# Redesigning a nanobody against a STAS/SEC14 domain-containing protein

The target is a STAS/SEC14 domain-containing protein from unclassified Luteimonas, and the sequence shown may be one domain of it. The binder is a nanobody of 120 residues. Both chains are numbered sequentially from their first residue, so binder positions need not match standard antibody numbering.

Target sequence: MFNVIRVAPDRVDVEIGGRFDREAMAGLIDAFVEAADGIEGGTMLYRVRDVDLPTFGAVAVEFSRLPALLRAVRRFDRIAVIADALWIRSLAELEGLLMPGVEVRGFTPECAGDGQAWLRAR

Starting binder sequence: QVQLVESGGGLVQAGGSLRLSCAASGSNFRILDVGWYRQAPGKQREVVATSNRYGIPQYADSVKGRFTISRDNDKNTVDLQMNNLKPEDTADYYCRALVITSNGRYNVYWGQGTQVTVSS

Backbone model:
């Protein structure tokens, strides 16, 4: 399942959890692209909670959606990734290094407050 | 919560026409993107026609010139006019809508589907 909320004119919050299949990924990307519309220099909180994590099969669904997704991500200056698993936080930060103009940082759920403060500080 | 209900399916001879309608109901929502998808037995669901938040339509190559999507934002309906139907158009047709609710939440909803059968 997923949850996408435009909580402010320049802020989008995303949460994923539970079983996450190809249809859920397609819906998430479409919802995110729409939620990001009109944002320039925004921030995003991206939380992974209690999830059977998406497989690499979800990446295959993203190829047809990839151009729109990349354009939407570039509307954000900072993305805080809240996840318990180190490898998720590390992959997110690596992907952020490949996207000029976007800073991505990982935080544990216990440090989610630090992530939110970092988003506000920009 | 939003519900989508399709109607207008049925059996038609090749060369005939059908008009599908999708009605969205719920409280405090607005439709952004909406479209018609279809699934033939044993095949993956595929896009047929979409209308984005600005009302700009897009069509699958296989239906261009034969199908027309239209939407009425006041009635929260999306119609698909299907002309010059062919046996290969036989499928279950589904309405899909991306909506925003008044709390700022974005969701995707699917209808239950309506069957279209085109006989030769």
């Amino acid at each position: 399942m997923f949850n996408v909320i435009r909580v402010a004119p320049d802020r989008v919050d995303v949460e994923i959890g539970g079983r996450f299949d190809r249809e859920a990924m397609a819906g998430l990307i479409d919802a995110f692209v729409e939620a990001a519309d009109g944002i320039e220099g925004g921030t995003m909180l991206y939380r992974v909670r209690d999830v059977d994590l998406p497989t690499f099969g979800a990446v295959a669904v993203e190829f047809s959606r990839l151009p729109a997704l990349l354009r939407a991500v570039r509307r954000f200056d900072r993305i805080a990734v809240i996840a318990d698993a180190l490898w998720i936080r590390s992959l997110a930060e690596l992907e952020g290094l490949l996207m000029p103009g976007v800073e991505v940082r990982g935080f544990t759920p216990e440090c989610a407050g630090d992530g939110q403060a970092w988003l506000r500080a920009r | 919560q939003v519900q989508l209900v399709e109607s207008g399916g049925g059996l038609v001879q090749a060369g005939g026409s059908l008009r599908l309608s999708c009605a969205a109901s719920g409280s405090n929502f607005r439709i952004l993107d909406v479209g018609w998808y279809r699934q033939a037995p044993g095949k993956q669901r595929e896009v047929v026609a979409t209308s984005n938040r600005y009302g700009i339509p897009q069509y699958a190559d296989s239906v261009k010139g034969r199908f027309t999507i239209s939407r009425d934002n006041d009635k929260n309906t999306v119609d698909l006019q299907m002309n010059n139907l062919k046996p290969e158009d036989t499928a279950d047709y589904y309405c899909r809508a991306l909506v925003i609710t008044s709390n700022g939440r974005y969701n995707v909803y699917w209808g239950q589907g309506t069957q279209v059968t085109v006989s030769s």

## The site and the starting interface

The site on the target combined a strand, F2 to R6, with helical residues including E23, A26, G27, D30, A31, E34, A35 and R65, plus D37 in a loop. It offered several acidic side chains, a few small ones and an exposed strand.

In the starting model, most contacts came from the binder's CDR3. The backbones of G104 and Y106 hydrogen-bonded with target R6 and V4. Between them, R105 hydrogen-bonded to N3 and packed on I5. The Y106 side chain lay against V4, A31, E34 and A35, L98 against D30, A31 and E34, and V108 against G27. R96 formed a salt bridge with D30, although target R65, also positive, was close by. Elsewhere, CDR2 residue R53 formed salt bridges with E34 and D37, CDR1 residue L32 packed on E34, and framework residue W110 packed on and hydrogen-bonded to E23.

Every effect on binding described here was computed, read from how a structure prediction model scored the interface; the structures are models too, and nothing was measured. Each candidate was compared with the running best, the most favorable design up to that point.

## D33N, R105Q and Y106F

This candidate changed one CDR1 residue and two neighbors in CDR3. Under D33N, R105Q and Y106F together, predicted affinity for the target went up, and all three changes were carried forward.

D33 had made no steady contact, whereas N33 hydrogen-bonded to target E34. Q105 kept its predecessor's hydrogen bond to N3 and its packing on I5, and F106 kept every contact Y106 had made. L32 lost its packing on E34. Removing a negative charge near acidic E34 may have helped, but the three changes came together and none can be credited alone.

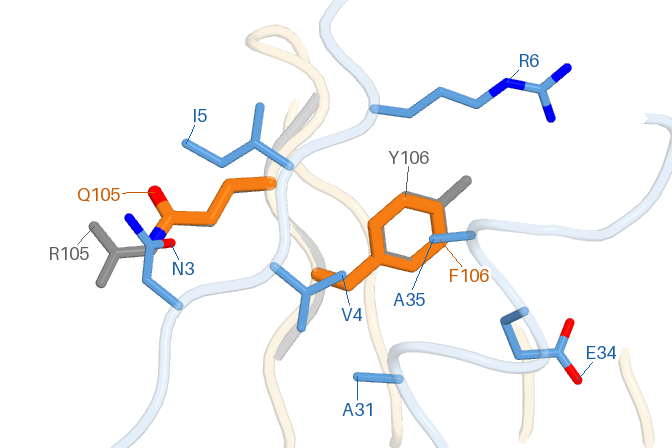
Close-up of Y106F and R105Q, with the old side chains in gray, the new ones in orange and target residues including N3, V4, I5 and E34 in blue. In every panel, a dashed line is a polar contact in that particular model; the text follows the consensus of the predictions, so the two can differ.

## G104D

The G104D variant was built from the running best. Toward the target, it was predicted to be the stronger binder, and the change was kept.

G104 had met target R6 only through a backbone hydrogen bond. D104 kept that bond and added a side chain that packed on R6. An acidic group beside a basic one is a plausible reason for the gain, although the model showed no outright salt bridge.

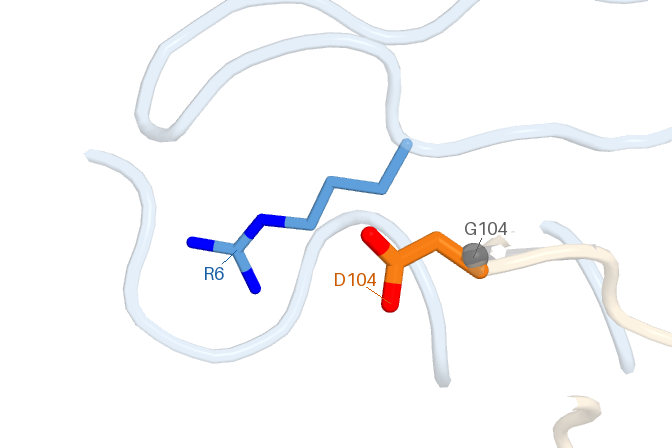
Close-up of G104D, with target residue R6 drawn.

## L98F

For the L98F variant in CDR3, the predicted binding affinity declined sharply, and the running best stayed as it was.

L98 had packed on target D30, A31 and E34. With phenylalanine there, the model settled on no trustworthy placement for the binder, so the new contacts cannot be read. One inference is that the larger aromatic ring suited this spot less well than leucine did.

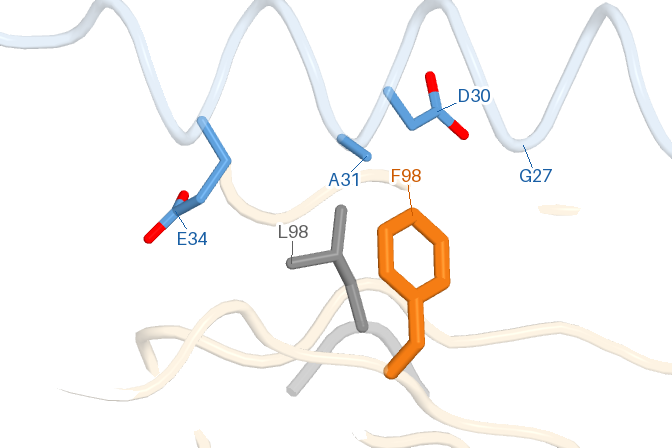
Close-up of L98F, with target residues G27, D30, A31 and E34 drawn.

## P57L

In the P57L variant, the predicted bond with the target was stronger than in the running best, so this CDR2 change was carried forward.

Neither P57 nor L57 made a steady contact with the target. The only listed difference was a loss: L98 no longer packed on A31, though it still packed on D30 and E34. The contacts therefore do not explain the gain.

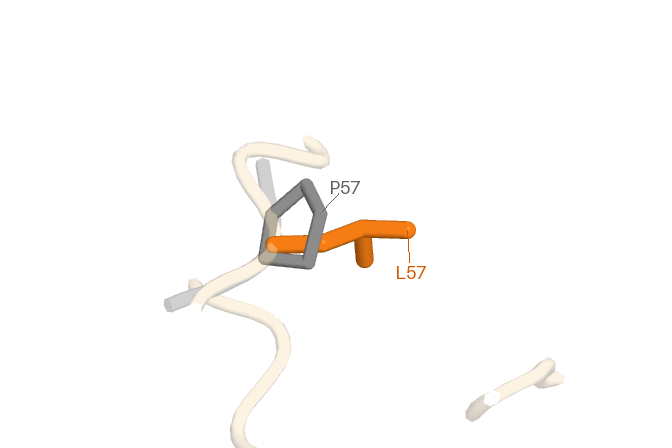
Close-up of P57L, where no target residue is close enough to be drawn.

## L98Y

Under L98Y, predicted affinity for the target fell steeply, and L98 was retained.

Leucine had been packing on D30 and E34. The tyrosine variant gave no reliable pose, so what replaced those contacts is unknown. Tyrosine is both bulkier than leucine and more polar, and its size may again have been the difficulty, as with phenylalanine.

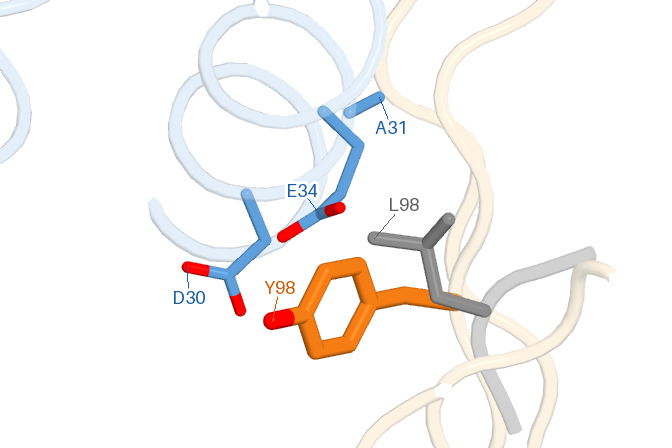
Close-up of L98Y, with the variant laid onto the earlier design's pose and target residues D30, A31 and E34 drawn.

## V99I, Q105I and F106Y

This variant, with three CDR3 changes, was built from the running best. Toward the target, it was predicted to be much the weaker binder, and none of the three was adopted.

The binder moved to a different pose. Q105 lost its hydrogen bond to N3 and its packing on I5, while position 106 lost its backbone bond with V4 and its packing on V4, A31, E34 and A35. V99 had made no steady target contact, and neither did I99. The shift accounts for the lost contacts, but this candidate alone cannot show which change caused it.

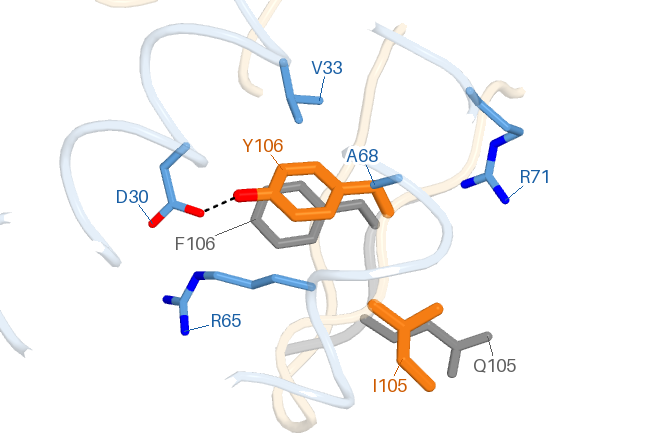
Close-up of F106Y and Q105I, with the old binder laid onto the new pose and target residues including D30, R65 and R71 drawn.

## L32W, D104A and V108N

For the variant carrying L32W in CDR1 with D104A and V108N in CDR3, the predicted binding affinity declined greatly. The running best was unchanged.

Beforehand, L32 had only grazed target E34, D104 had bonded to R6 through its backbone and packed on it, and V108 had packed on G27. No dependable pose emerged afterward. Alanine removed the acidic group facing R6 and asparagine put a polar side chain where valine had packed; either could have hurt, but the changes were not separated.

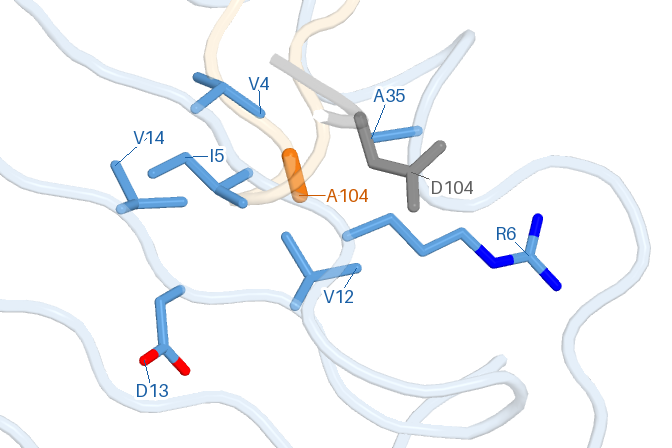
Close-up of D104A, with the variant laid onto the earlier design's pose and target residues including V4, I5, R6 and A35 drawn.

## L98R, D104T and F106M

In this triple CDR3 variant, the predicted bond with the target was far weaker than in the running best, which was kept.

The changes touched three established contacts: L98 on D30 and E34, D104 on R6, and F106 on V4, A31, E34 and A35. The model was not confident of any pose for the variant. D104T gave up a negative charge near R6, a possible contributor, but the loss cannot be assigned to any one change.

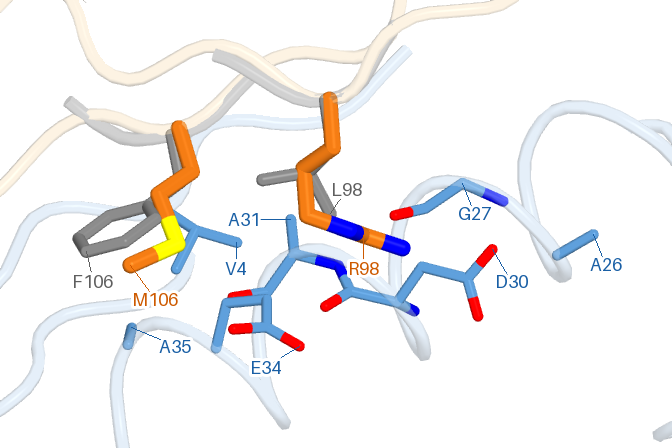
Close-up of F106M and L98R, with the variant laid onto the earlier design's pose and target residues including V4, D30, A31 and E34 drawn.

## R53Q, D104W and F106W

Under R53Q in CDR2 with D104W and F106W in CDR3, predicted affinity for the target dropped heavily. None of these changes was carried forward.

In the running best, R53 formed salt bridges with E34 and D37, and its side chain also hydrogen-bonded to the backbone of E34. Glutamine is uncharged and cannot form those salt bridges, which probably mattered. Two bulky tryptophans arrived at the same time, however, and without a credible pose their effects cannot be told apart from that of R53Q.

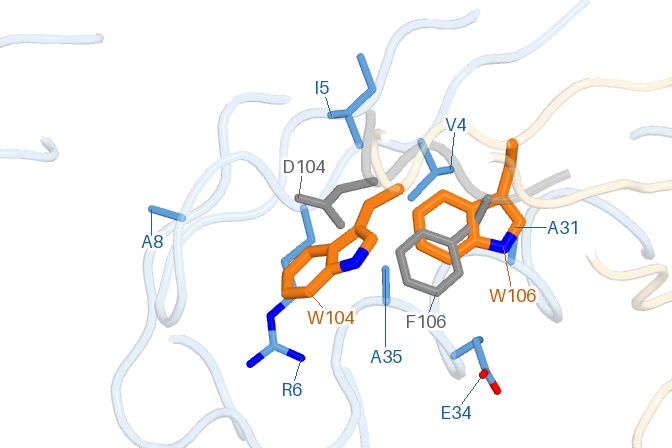
Close-up of F106W and D104W, with target residues including V4, R6, A31 and E34 drawn.

## N103S

The N103S variant was built from the running best. Toward the target, it was predicted to be neither stronger nor weaker, and N103 was kept.

This CDR3 residue lay at the margin of the interface. Asparagine made only slight contact with target I5, and so did serine. With so little contact to lose, an even result is unsurprising.

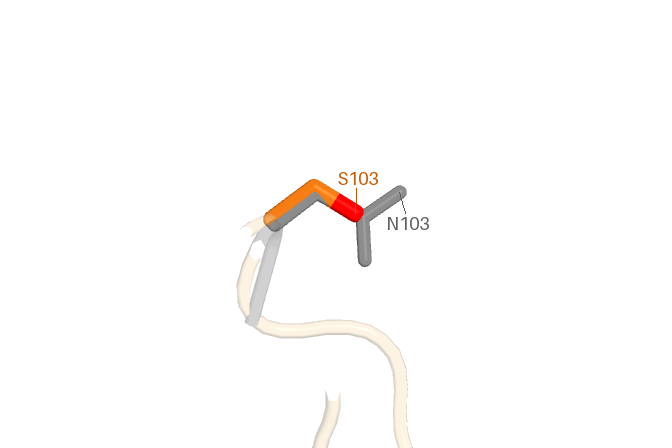
Close-up of N103S, where no target residue is close enough to be drawn.

## R96F

For the R96F variant in CDR3, the predicted binding affinity declined severely, and R96 was retained.

R96 had formed a salt bridge with target D30, despite the like charge of nearby R65. Phenylalanine has no charge with which to replace that bridge, the likeliest reason for the loss. The variant's own contacts could not be judged, because its modelled pose was unreliable.

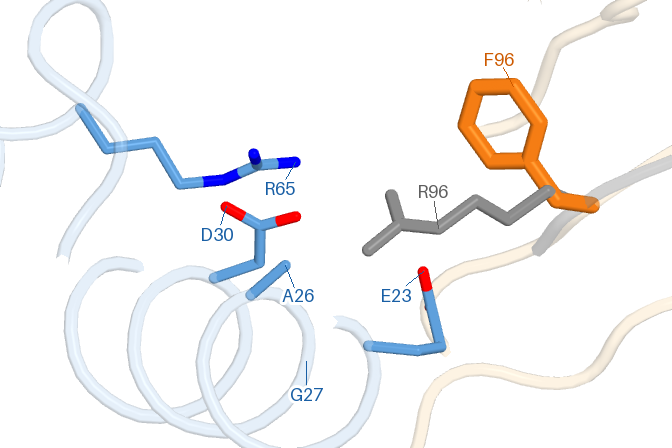
Close-up of R96F, with the variant laid onto the earlier design's pose and target residues including G27, D30 and R65 drawn.

## D104N, Q105I and F106Y

In this CDR3 variant, the predicted bond with the target was about as strong as in the running best, which stayed in place.

N104 kept both the backbone bond with R6 and the packing on it. Y106 kept all of F106's contacts. I105 lost the hydrogen bond to N3 but still packed on I5. Since Q105I and F106Y were tolerated here, V99I becomes the main suspect in the earlier triple that shifted the pose, though D104N also differed between the two.

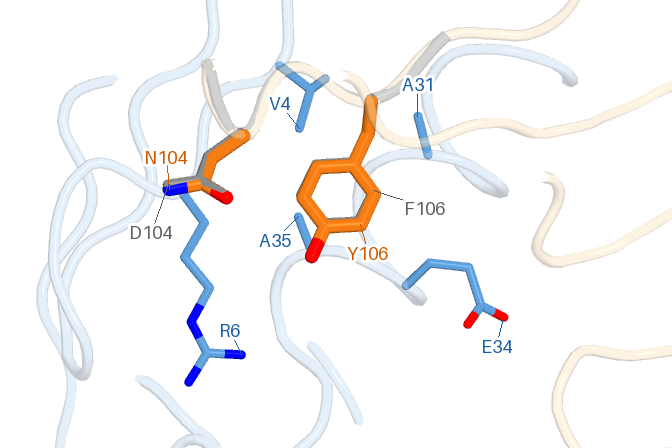
Close-up of F106Y and D104N, with target residues V4, R6, A31, E34 and A35 drawn.

## R53H, Y54L and V108T

Under R53H and Y54L in CDR2 with V108T in CDR3, predicted affinity for the target went down by a wide margin. The running best did not change.

R53 had bridged to E34 and D37, Y54 had hydrogen-bonded to D37, and V108 had packed on G27. Leucine's side chain cannot hydrogen-bond, so Y54L would have cost the contact with D37. That is only one possible cause among three changes, and no convincing pose was available to test it.

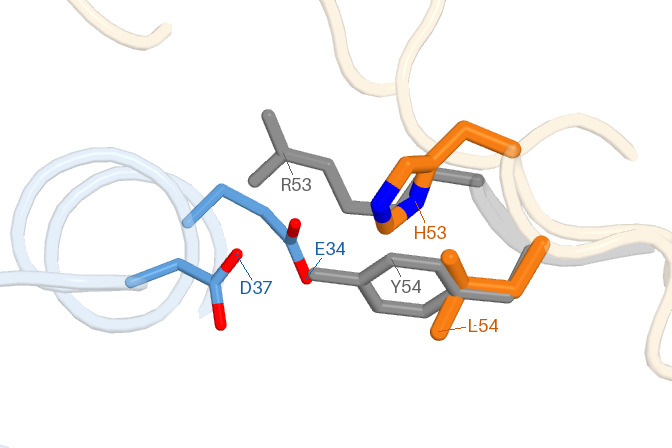
Close-up of R53H and Y54L, with the variant laid onto the earlier design's pose and target residues E34 and D37 drawn.

## Q105I

The Q105I variant was built from the running best. Toward the target, it was predicted to bind about equally well, and Q105 was kept.

I105 gave up the hydrogen bond to target N3 and retained the packing on I5. Isoleucine's greasy side chain suits a neighbor like I5, which may have offset the lost polar contact.

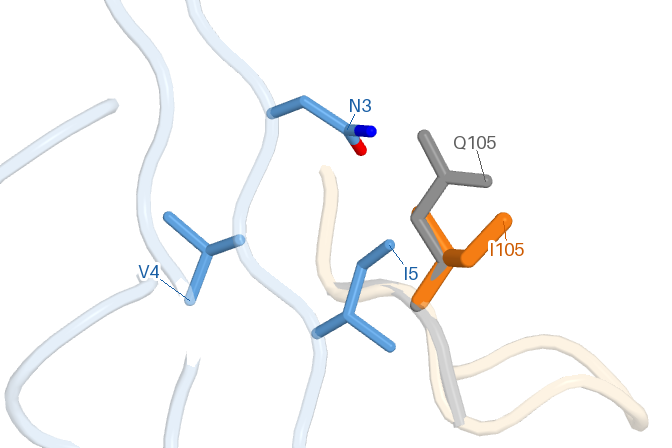
Close-up of Q105I, with target residues N3, V4 and I5 drawn.

## N33R, R96L and D104E

For the variant joining N33R in CDR1 with R96L and D104E in CDR3, the predicted binding affinity declined markedly, and all three changes were dropped.

E104 kept D104's contacts and added a salt bridge with R6, and F106 also came to pack on R6. Against this, R33 lost the hydrogen bond to E34 and only skimmed D30, while L96 lost the salt bridge with D30. The lost charge pairing at position 96 probably outweighed the gains at R6, though the separate contributions remain unknown.

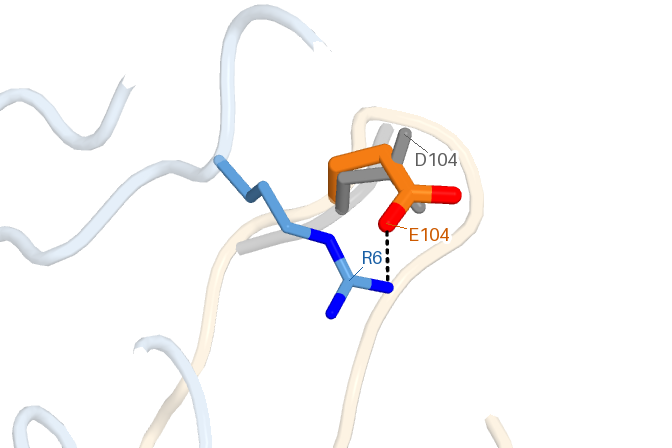
Close-up of D104E, with target residue R6 drawn.

## R53M

In the R53M variant, the predicted bond with the target was far weaker than in the running best, so R53 was kept.

R53 had paired with acidic E34 and D37 and hydrogen-bonded to the backbone of E34. Methionine is uncharged and cannot replace those salt bridges, a likely reason for the drop. The model found no pose sound enough to show what it did instead.

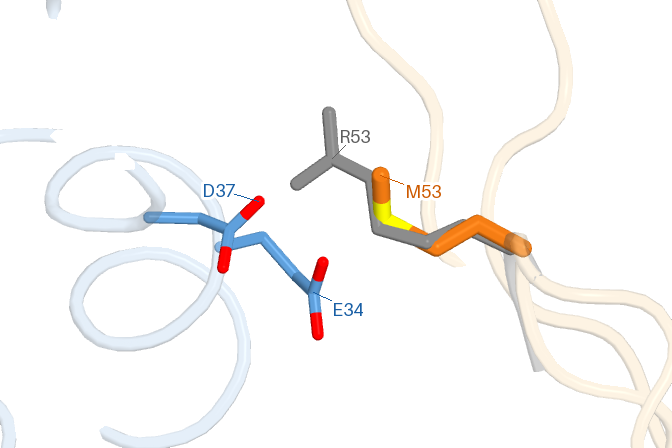
Close-up of R53M, with the variant laid onto the earlier design's pose and target residues E34 and D37 drawn.

## The overall best

The overall best was the starting nanobody with D33N, G104D, R105Q, Y106F and P57L. It was predicted to bind far more strongly than the start, with a confidently modelled interface.

Final binder sequence: QVQLVESGGGLVQAGGSLRLSCAASGSNFRILNVGWYRQAPGKQREVVATSNRYGILQYADSVKGRFTISRDNDKNTVDLQMNNLKPEDTADYYCRALVITSNDQFNVYWGQGTQVTVSS

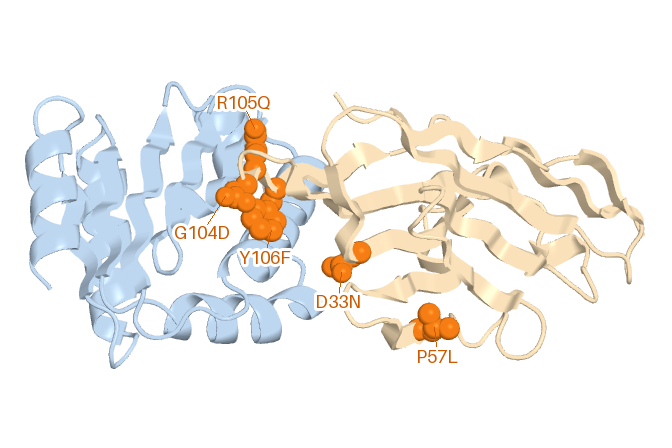
The whole final complex, with the target in pale blue, the binder in pale orange and the side chains that differ from the start as orange spheres.

## What this target wants from a binder

The predictions favor positive charge at two binder positions. R53 faces E34 and D37, and R96 faces D30; replacing either alone with an uncharged residue was costly. Y54 adds a hydrogen bond to D37, but it was changed only alongside others.

Position 98 favors leucine, packed on D30 and E34. Phenylalanine and tyrosine each did badly there alone, and arginine did badly in a combination, so large side chains are best avoided.

Along the target's strand, position 104 favors aspartate over glycine beside R6. Asparagine was tolerated in a combination, so a full negative charge may not be essential. Glutamate, alanine, threonine and tryptophan appeared only in combinations that failed. Position 105 accepts glutamine or isoleucine, which both pack on I5. Position 106 appears to accept phenylalanine or tyrosine against V4, A31, E34 and A35, while methionine and tryptophan remain doubtful.

Asparagine at 33, hydrogen-bonded to E34, belonged to a favorable trio. V108 on G27 and W110 on E23 are worth keeping: polar replacements for V108 occurred only in failed combinations, and W110 was never varied. V99 is also best left alone, since V99I is suspected of shifting the pose. The benefit of leucine at 57 is a reminder that a residue without target contacts can still matter, for reasons the model does not reveal.